# Mutations in an antibody Fv against a transporter

The target is a transporter, or possibly one domain of it: MTEQNTNPLHGVTLEQILNTLVQHYEWSGLAERIDIRCFKSDPSIKSSLTFLRKTPWAREKVEKLYVKLMRTKRPL

The starting Fv, with each chain numbered sequentially: VH: QITLKESGPTLVKPTQTLTLTCTFSGFSLSTIGIEVSWIRQPPGKALEWLALISWEDNKVNNPSLKSRLTVTKDTSKNQVVLTMTNMDPVDTATYYCARSVDIVDFEYWGQGTLVTVSS VL: DIQMTQSPSSLSTSVGDRVTITCRASQGISNFLAWYQQKPGKAPKLLIYEASTLQSGVASRFSGSGSGTDFTFTISSLQPEDVATYFCQQDLQLPFTFGQGTKLEIK

Predicted complex (target, then binder):
């Protein structure tokens, strides 16, 4: 029996995640929830993607916030 | 400071509809990121998540029970209400309301209320 | 639905001992895992979220580790007040699901 790692983020790019979070929370709200410098100092999608792609712990926090935001927008 | 408390009947008969109210203080359901869930625990068994309502008034029911469950809120009374139809003895459990916010799981729980379903 | 399986189902040990409880998810859940303590007649208390992040006000003897499907909860030195049932919960997707629990007792 082979177990598969099933991630509800499957098929969603990090850029899509970040755009969604910024649209909903804005940069200031995102910075309040996830304490990383690229959300506070001269924030941009480009600079944040660069950081998150290199930084697994930060990416995980961003992904979790996205999962929480999105799981209630479409009832199952 | 933050509190939640469940209220409602403790004994119902099979087929009856259960209505439980979660009354809370110290927070608003309008605060971004807040969700309130209903969770039950049959005696000696695992917790089962039933439903949630979000700060955006989105509602999600556990699919295993979805046609039986309705969750609503009354922001003027700081209340969330669960209605569960067609109660059966297997639904005997302690019912909790619990709050989560952003990435933190269920940090605040009510004390729970035991609901017994019997003839 | 994601099934959460805990081991052992019960454990009896001595004050000061190291306690280890495991939780396995039926599919990958990254670090979307919480640990709770529940004493008889009480609501659960959140101890750990994000697999390893200690909740504010929780004693440092509690810790968690793991990612993917296999997770471990540890009490470094068991205290008398730690007698309780412990269980894990995944919060990656709805419905949220909980482990059956591990009942911890002192010899």
């Amino acid at each position: 029996m082979t177990e598969q790692n099933t991630n509800p983020l499957h098929g969603v790019t990090l850029e899509q995640i970040l755009n969604t979070l910024v649209q909903h929370y804005e940069w200031s709200g995102l910075a309040e929830r996830i304490d990383i410098r690229c959300f506070k100092s001269d924030p941009s999608i480009k600079s944040s993607l660069t950081f998150l792609r290199k930084t697994p712990w930060a990416r995980e926090k961003v992904e979790k916030l996205y999962v929480k935001l999105m799981r209630t927008k479409r009832p199952l | 400071q933050i509190t939640l408390k469940e209220s409602g009947p403790t004994l119902v008969k099979p087929t009856q509809t259960l209505t439980l109210t979660c009354t809370f203080s110290g927070f608003s359901l309008s605060t971004i990121g807040i969700e309130v869930s209903w969770i039950r625990q049959p005696p000696g068994k695992a917790l089962e998540w039933l439903a949630l309502i979000s700060w955006e008034d989105n509602k999600v029911n556990n699919p295993s029970l979805k046609s039986r469950l309705t969750v609503t809120k009354d922001t003027s009374k700081n209340q969330v209400v669960l209605t569960m139809t067609n109660m059966d003895p297997v639904d005997t459990a302690t019912y909790y309301c619990a709050r989560s916010v952003d990435i933190v799981d269920f940090e605040y729980w009510g004390q729970g209320t035991l609901v017994t379903v019997s003839s | 639905d994601i099934q959460m399986t805990q081991s052992p189902s019960s454990l009896s040990t001595s004050v000061g001992d190291r306690v280890t409880i495991t939780c396995r998810a039926s599919q990958g859940i990254s670090n979307f895992l919480a640990w709770y303590q529940q004493k008889p007649g009480k609501a659960p208390k959140l101890l750990i979220y994000e697999a390893s992040t200690l909740q504010s006000g929780v004693a440092s003897r509690f810790s968690g580790s793991g990612s993917g499907t296999d997770f471990t909860f540890t009490i470094s030195s068991l205290q008398p007040e730690d007698v309780a049932t412990y269980f894990c919960q995944q919060d990656l997707q709805l419905p949220f699901t909980f482990g059956q629990g591990t009942k911890l007792e002192i010899k």

All structures here are predictions, and every effect on binding is computed from them rather than measured.

Round 1. Heavy Asp105Trp is expected to hurt badly. In the parent, this CDR-H3 aspartate forms a salt bridge with target Lys64, whereas the tryptophan variant cannot be placed reliably on the target. The mutation removes a charge, but the greater problem may be fitting an indole into the loop.

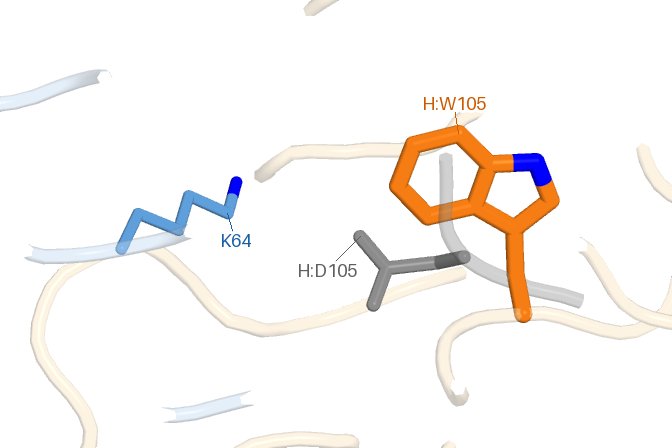
Heavy Asp105Trp beside target Lys64, with the old side chain gray, the new one orange and the target blue, as in all the close-ups. Only one of the repeated predictions is pictured each time, with dashes for its possible hydrogen bonds; only those that persist from model to model count as bonds in the text.

Round 2. Heavy Gly33Lys, in CDR-H1, is expected to hurt. The glycine backbone hydrogen-bonds to target Lys68, while the lysine finds no lasting partner. Heavy Ile32, Glu35 and Trp55 also lose their packing against target Tyr25, Lys68 and Leu69, respectively. A long, positive side chain probably sits poorly against this basic surface and unsettles its neighbours.

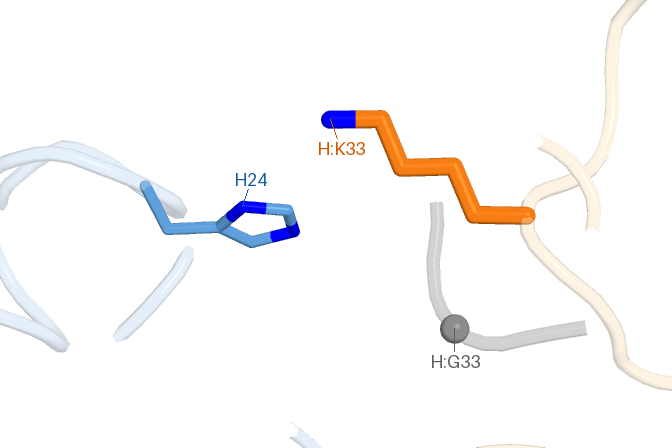
Heavy Gly33Lys with target His24, the parent superimposed on the new pose.

Round 3. Trimming CDR-H2 with heavy Glu56Ala is expected to hurt. Alanine offers nothing in place of the salt bridge to target Lys73. Heavy Glu35 picks up contact with target Thr72, but heavy Leu52 leaves that threonine and heavy Trp55 leaves target Leu69. The charge pair may help hold the whole loop down.

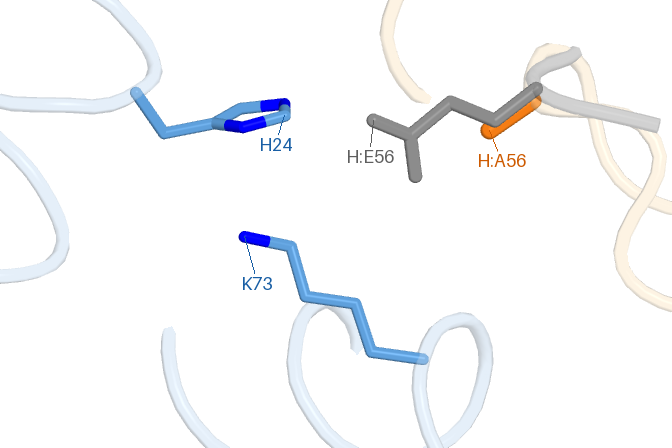
Heavy Glu56Ala with target His24 and Lys73.

Round 4. Heavy Asp102Phe, in CDR-H3, is expected to hurt severely. The aspartate lies against target Arg33 and Leu65, pairs with the arginine's charge, and hydrogen-bonds through its backbone to target Lys68. With phenylalanine, no convincing binding mode emerges. The site appears to need a small acid, and a large neutral ring has neither the size nor the charge for it.

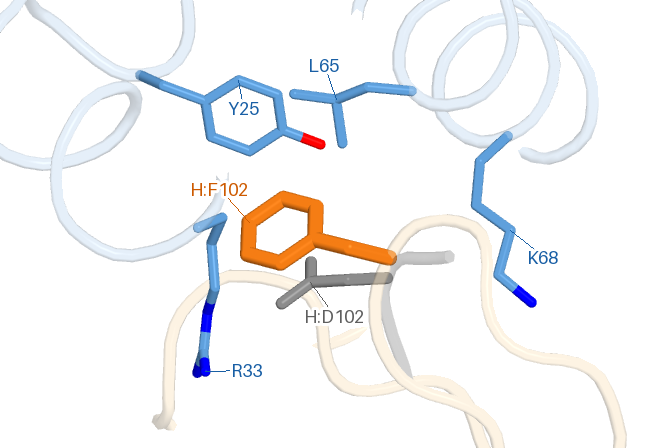
Heavy Asp102Phe among target Tyr25, Arg33, Leu65 and Lys68.

Round 5. Light Phe96Leu is expected to help, and it becomes the parent. The CDR-L3 phenylalanine rests on target Arg71, which the leucine only grazes. Light Asp91 now forms salt bridges with target Lys68 and Arg71, while that lysine gives up its contacts with heavy Gly33, Glu35 and Ser100. The smaller side chain plausibly leaves room for the basic residues to reach the light-chain acid, a trade that seems worth the losses.

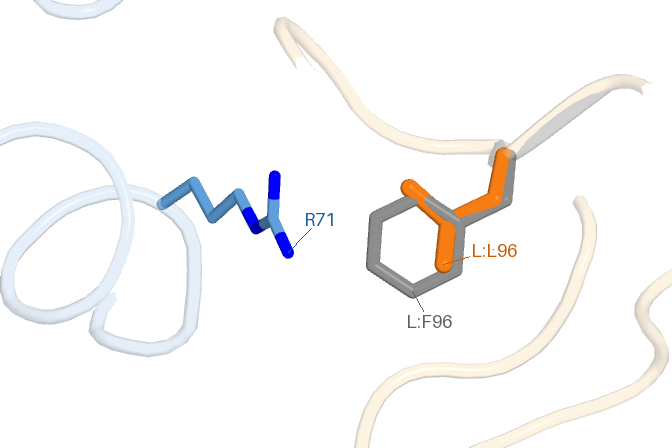
Light Phe96Leu beside target Arg71.

Round 6. Together, heavy Ile103Tyr/Asp105Glu are expected to hurt. The tyrosine keeps the isoleucine's packing against target Lys64 and Leu65, but the backbone hydrogen bond to that lysine gives way to a bond with the backbone of target Arg33. The glutamate, despite keeping the charge, loses the salt bridge to target Lys64 and scarcely reaches it. Either CDR-H3 mutation could be responsible.

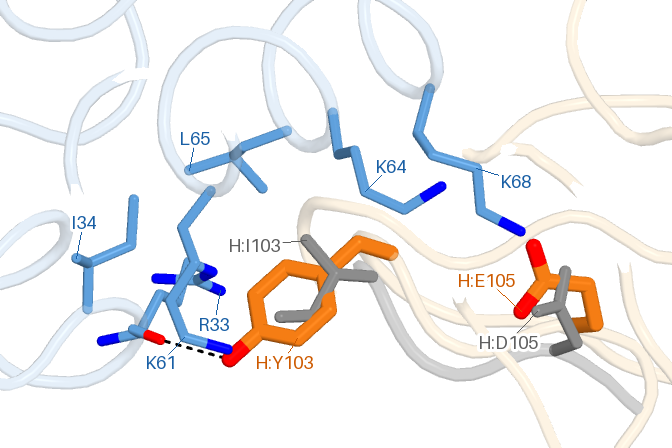
Heavy Ile103Tyr/Asp105Glu with target Arg33, Ile34, Lys61, Lys64, Leu65 and Lys68.

Round 7. In CDR-L3, light Leu94Lys is expected to hurt. The leucine lies against target Arg71 and Leu76. Lysine stays on the arginine and hydrogen-bonds to its backbone, but lets go of target Leu76. New packing by heavy Ile32, Ser54 and Ile103 does not compensate. The likely costs are the lost hydrophobic contact and a positive charge beside an arginine.

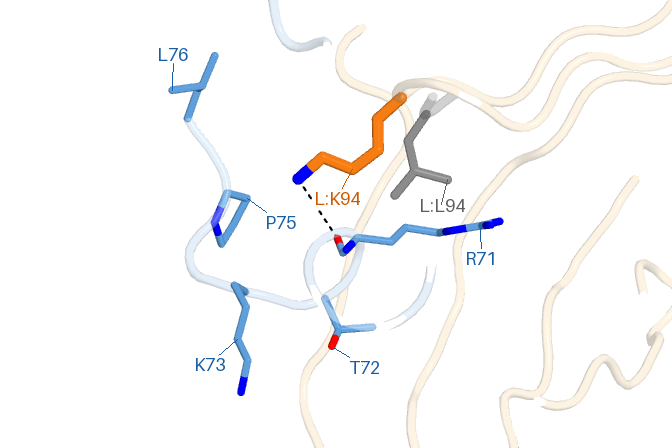
Light Leu94Lys with target Arg71, Thr72, Lys73, Pro75 and Leu76.

Round 8. Heavy Asp105Ser/Glu107Ala is expected to help, and both CDR-H3 mutations join light Phe96Leu in the parent. Serine gives up the salt bridge to target Lys64, and heavy position 107 has no stable target contact before or after. The gains lie elsewhere: heavy Asp102 hydrogen-bonds to target Tyr25, and light Asn31 to target Lys64. Heavy Ile103 leaves that lysine and moves its backbone hydrogen bond to target Lys68, while light Glu50 loses its bridge to target Lys61. Removing the acids may let the loop settle differently, though neither mutation can be credited alone.

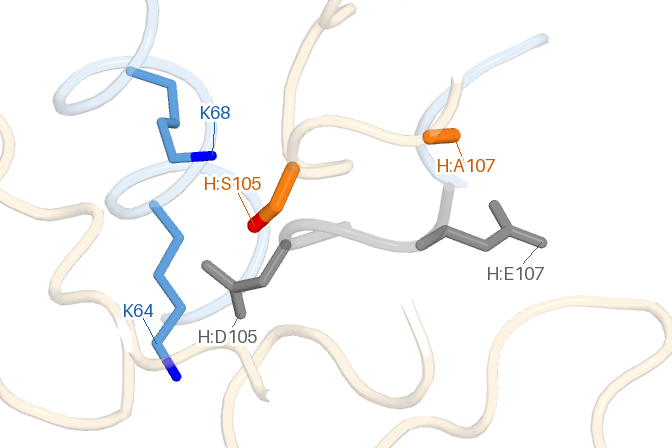
Heavy Asp105Ser/Glu107Ala with target Lys64 and Lys68.

Round 9. Light Phe32Glu is expected to hurt. The CDR-L1 ring spreads across target Lys64, Val67 and Lys68, and glutamate exchanges all that packing for a salt bridge to the last of them. Target Lys68 also loses its backbone bond from heavy Asp102 and its packing with light Asp91, and heavy Glu35 parts from target Arg71. Even between lysines, this spot seems to prefer a ring that covers their aliphatic stems and the valine.

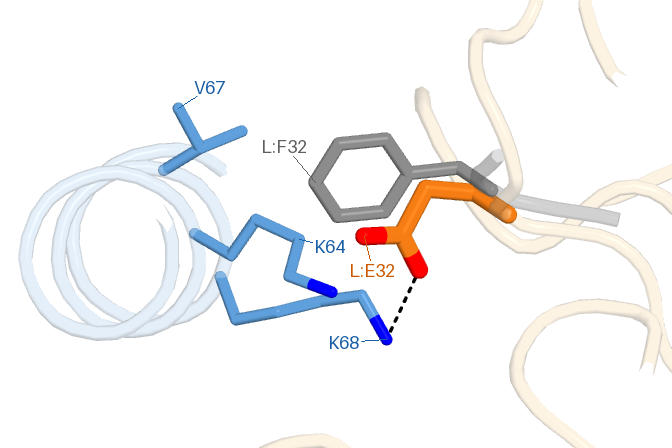
Light Phe32Glu with target Lys64, Val67 and Lys68.

Round 10. Heavy Asp102Glu is expected to hurt a great deal. Glutamate reproduces the aspartate's interactions with target Tyr25, Arg33, Leu65 and Lys68. Nearby, heavy Ile103 loses its backbone bond to target Lys68, and heavy Ile32 gains packing against target Arg33. These shifts do not explain so large a penalty, although the extra methylene may strain a closely fitted loop.

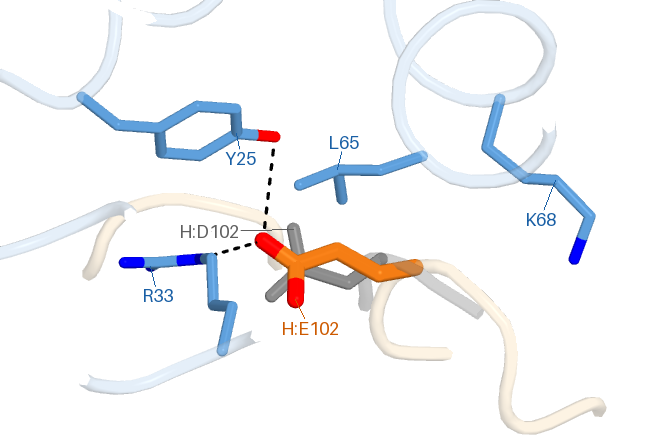
Heavy Asp102Glu among target Tyr25, Arg33, Leu65 and Lys68.

Round 11. The combination heavy Glu56Lys/light Asp91Gly is expected to hurt badly. In the parent, heavy Glu56 hydrogen-bonds to target His24 and pairs with target Lys73. Light Asp91 bridges target Lys68 and Arg71, also packing against the lysine and bonding to the arginine through its own backbone. The variant has no dependable pose. Reversing one charge and deleting another presumably spoils the match to this basic helix, but their shares cannot be separated.

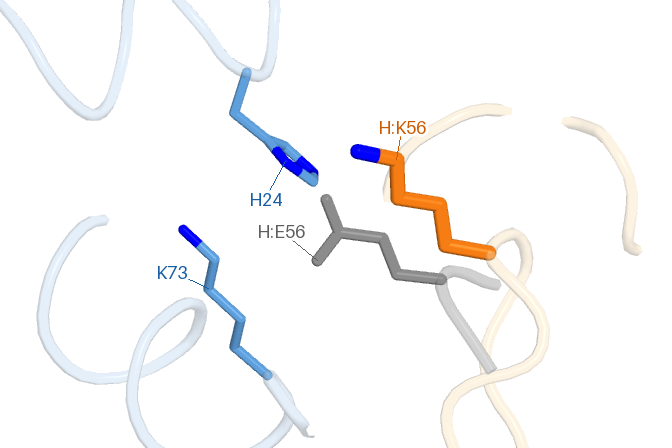
Heavy Glu56Lys with target His24 and Lys73.

Round 12. Light Gln93Thr/Leu94Val, both in CDR-L3, are expected to hurt. The glutamine only brushes target Thr6, and its replacement makes no persistent contact. The leucine spans target Arg71, Thr72 and Leu76, of which valine reaches only the last. The shorter reach is a reasonable explanation, but the valine is not tested alone.

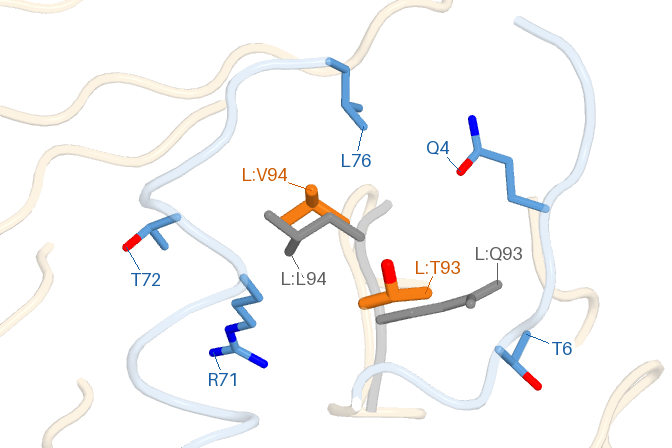
Light Gln93Thr/Leu94Val with target Gln4, Thr6, Arg71, Thr72 and Leu76.

Round 13. Heavy Asn61Phe/light Asp91Gly is expected to hurt severely, and the modelled complex is too uncertain to read. In the parent, heavy Asn61 of CDR-H2 makes only glancing contact with target Leu76, while light Asp91 holds target Lys68 and Arg71. Losing the acid is the more obvious suspect, though the new ring could contribute.

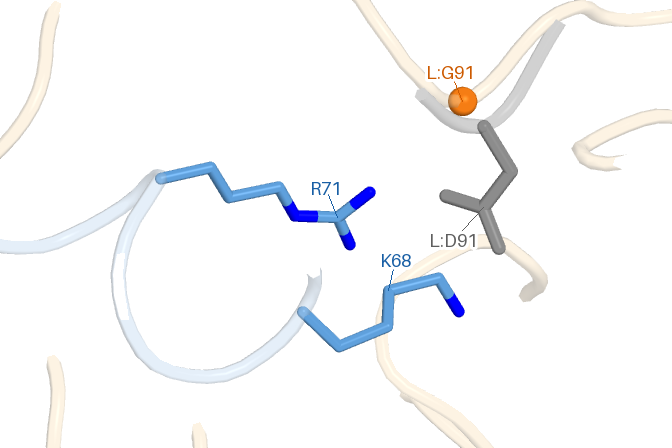
Light Asp91Gly with target Lys68 and Arg71, the variant superimposed on the parent's pose.

Round 14. Heavy Lys59Ile/light Asp91Val is also expected to hurt greatly, leaving no trustworthy docking arrangement. Heavy Lys59, in CDR-H2, has no regular target partner to lose, whereas valine cannot make the salt bridges of light Asp91. Every variant lacking that aspartate fares very poorly, which points to its carboxylate, although each also carries a heavy-chain mutation.

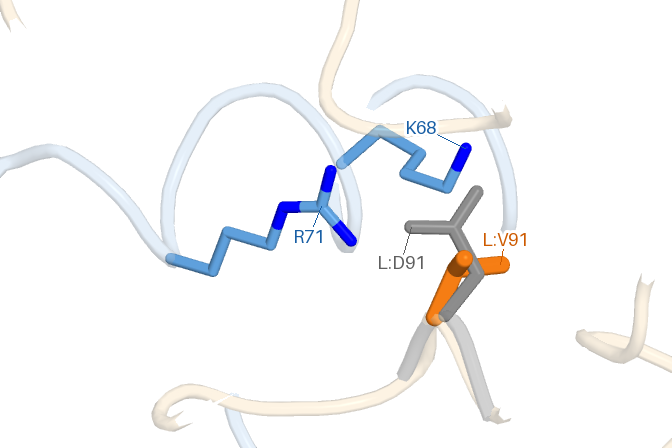
Light Asp91Val with target Lys68 and Arg71, the variant superimposed on the parent's pose.

Round 15. Light Asn31Asp is expected to help and is carried into the parent. In CDR-L1, a hydrogen bond to target Lys64 becomes a salt bridge with almost no change in side-chain shape. The new carboxylate also sits near target Glu60, but attraction to the lysine apparently outweighs that repulsion.

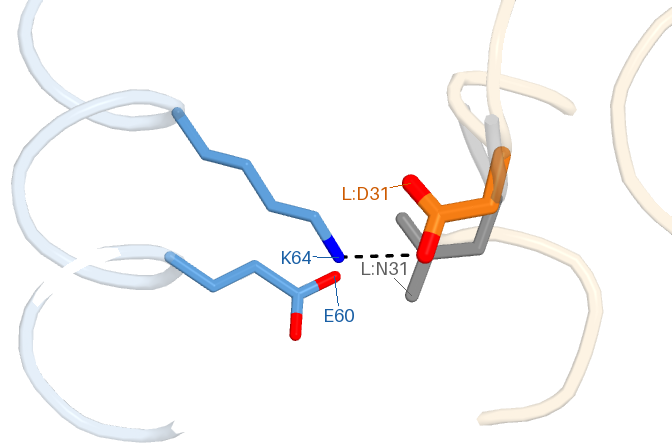
Light Asn31Asp with target Glu60 and Lys64.

Round 16. Heavy Asp102Leu is expected to hurt badly. Leucine packs against target Tyr25, Arg33 and Leu65 and keeps the backbone bond to target Lys68, but it can neither hydrogen-bond to the tyrosine nor form a salt bridge with the arginine. Elsewhere, heavy Trp55 meets target Tyr25, the backbone of light Leu92 bonds to target Arg71, and light Leu94 leaves target Thr72. Filling the site is apparently no substitute for the aspartate's polar interactions.

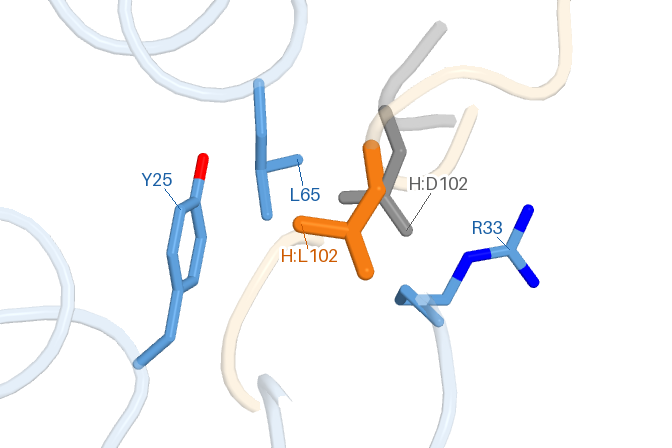
Heavy Asp102Leu with target Tyr25, Arg33 and Leu65.

The best design is the parent from round 15, which carries heavy Asp105Ser/Glu107Ala and light Asn31Asp/Phe96Leu and is predicted to bind far better than the start. Its sequence is: VH: QITLKESGPTLVKPTQTLTLTCTFSGFSLSTIGIEVSWIRQPPGKALEWLALISWEDNKVNNPSLKSRLTVTKDTSKNQVVLTMTNMDPVDTATYYCARSVDIVSFAYWGQGTLVTVSS VL: DIQMTQSPSSLSTSVGDRVTITCRASQGISDFLAWYQQKPGKAPKLLIYEASTLQSGVASRFSGSGSGTDFTFTISSLQPEDVATYFCQQDLQLPLTFGQGTKLEIK

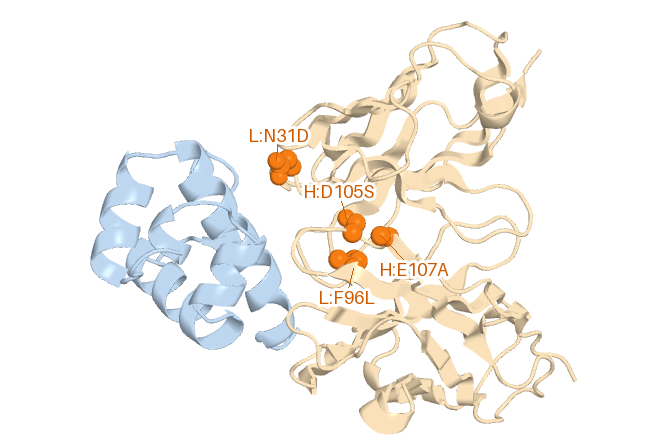
The final complex, with the target pale blue, the Fv pale orange and the side chains that differ from the start as orange spheres.

The predictions favor a binder that meets this target's basic residues with precisely placed acids. Heavy position 102 needs aspartate, facing target Arg33 and Tyr25, since glutamate, leucine and phenylalanine all fare much worse. Light Asp91, paired with target Lys68 and Arg71, looks similarly important, though that evidence comes from double mutations. Heavy Glu56 is favored opposite target Lys73 and light Asp31 opposite target Lys64. In the final model, light Glu50 also pairs with target Lys64, and heavy Glu35 with target Arg71.

Between the charges, the models favor nonpolar side chains of the right reach: phenylalanine at light 32 over target Val67 and the adjacent lysines, and leucine at light 94 extending from target Arg71 to Leu76. Less bulk suits other places, with leucine preferred to phenylalanine at light 96, glycine to lysine at heavy 33, and serine and alanine favored as a pair at heavy 105 and 107. The predictions argue against adding lysines to this interface, putting large rings at heavy 102 or 105, and giving up broad packing merely to gain another salt bridge.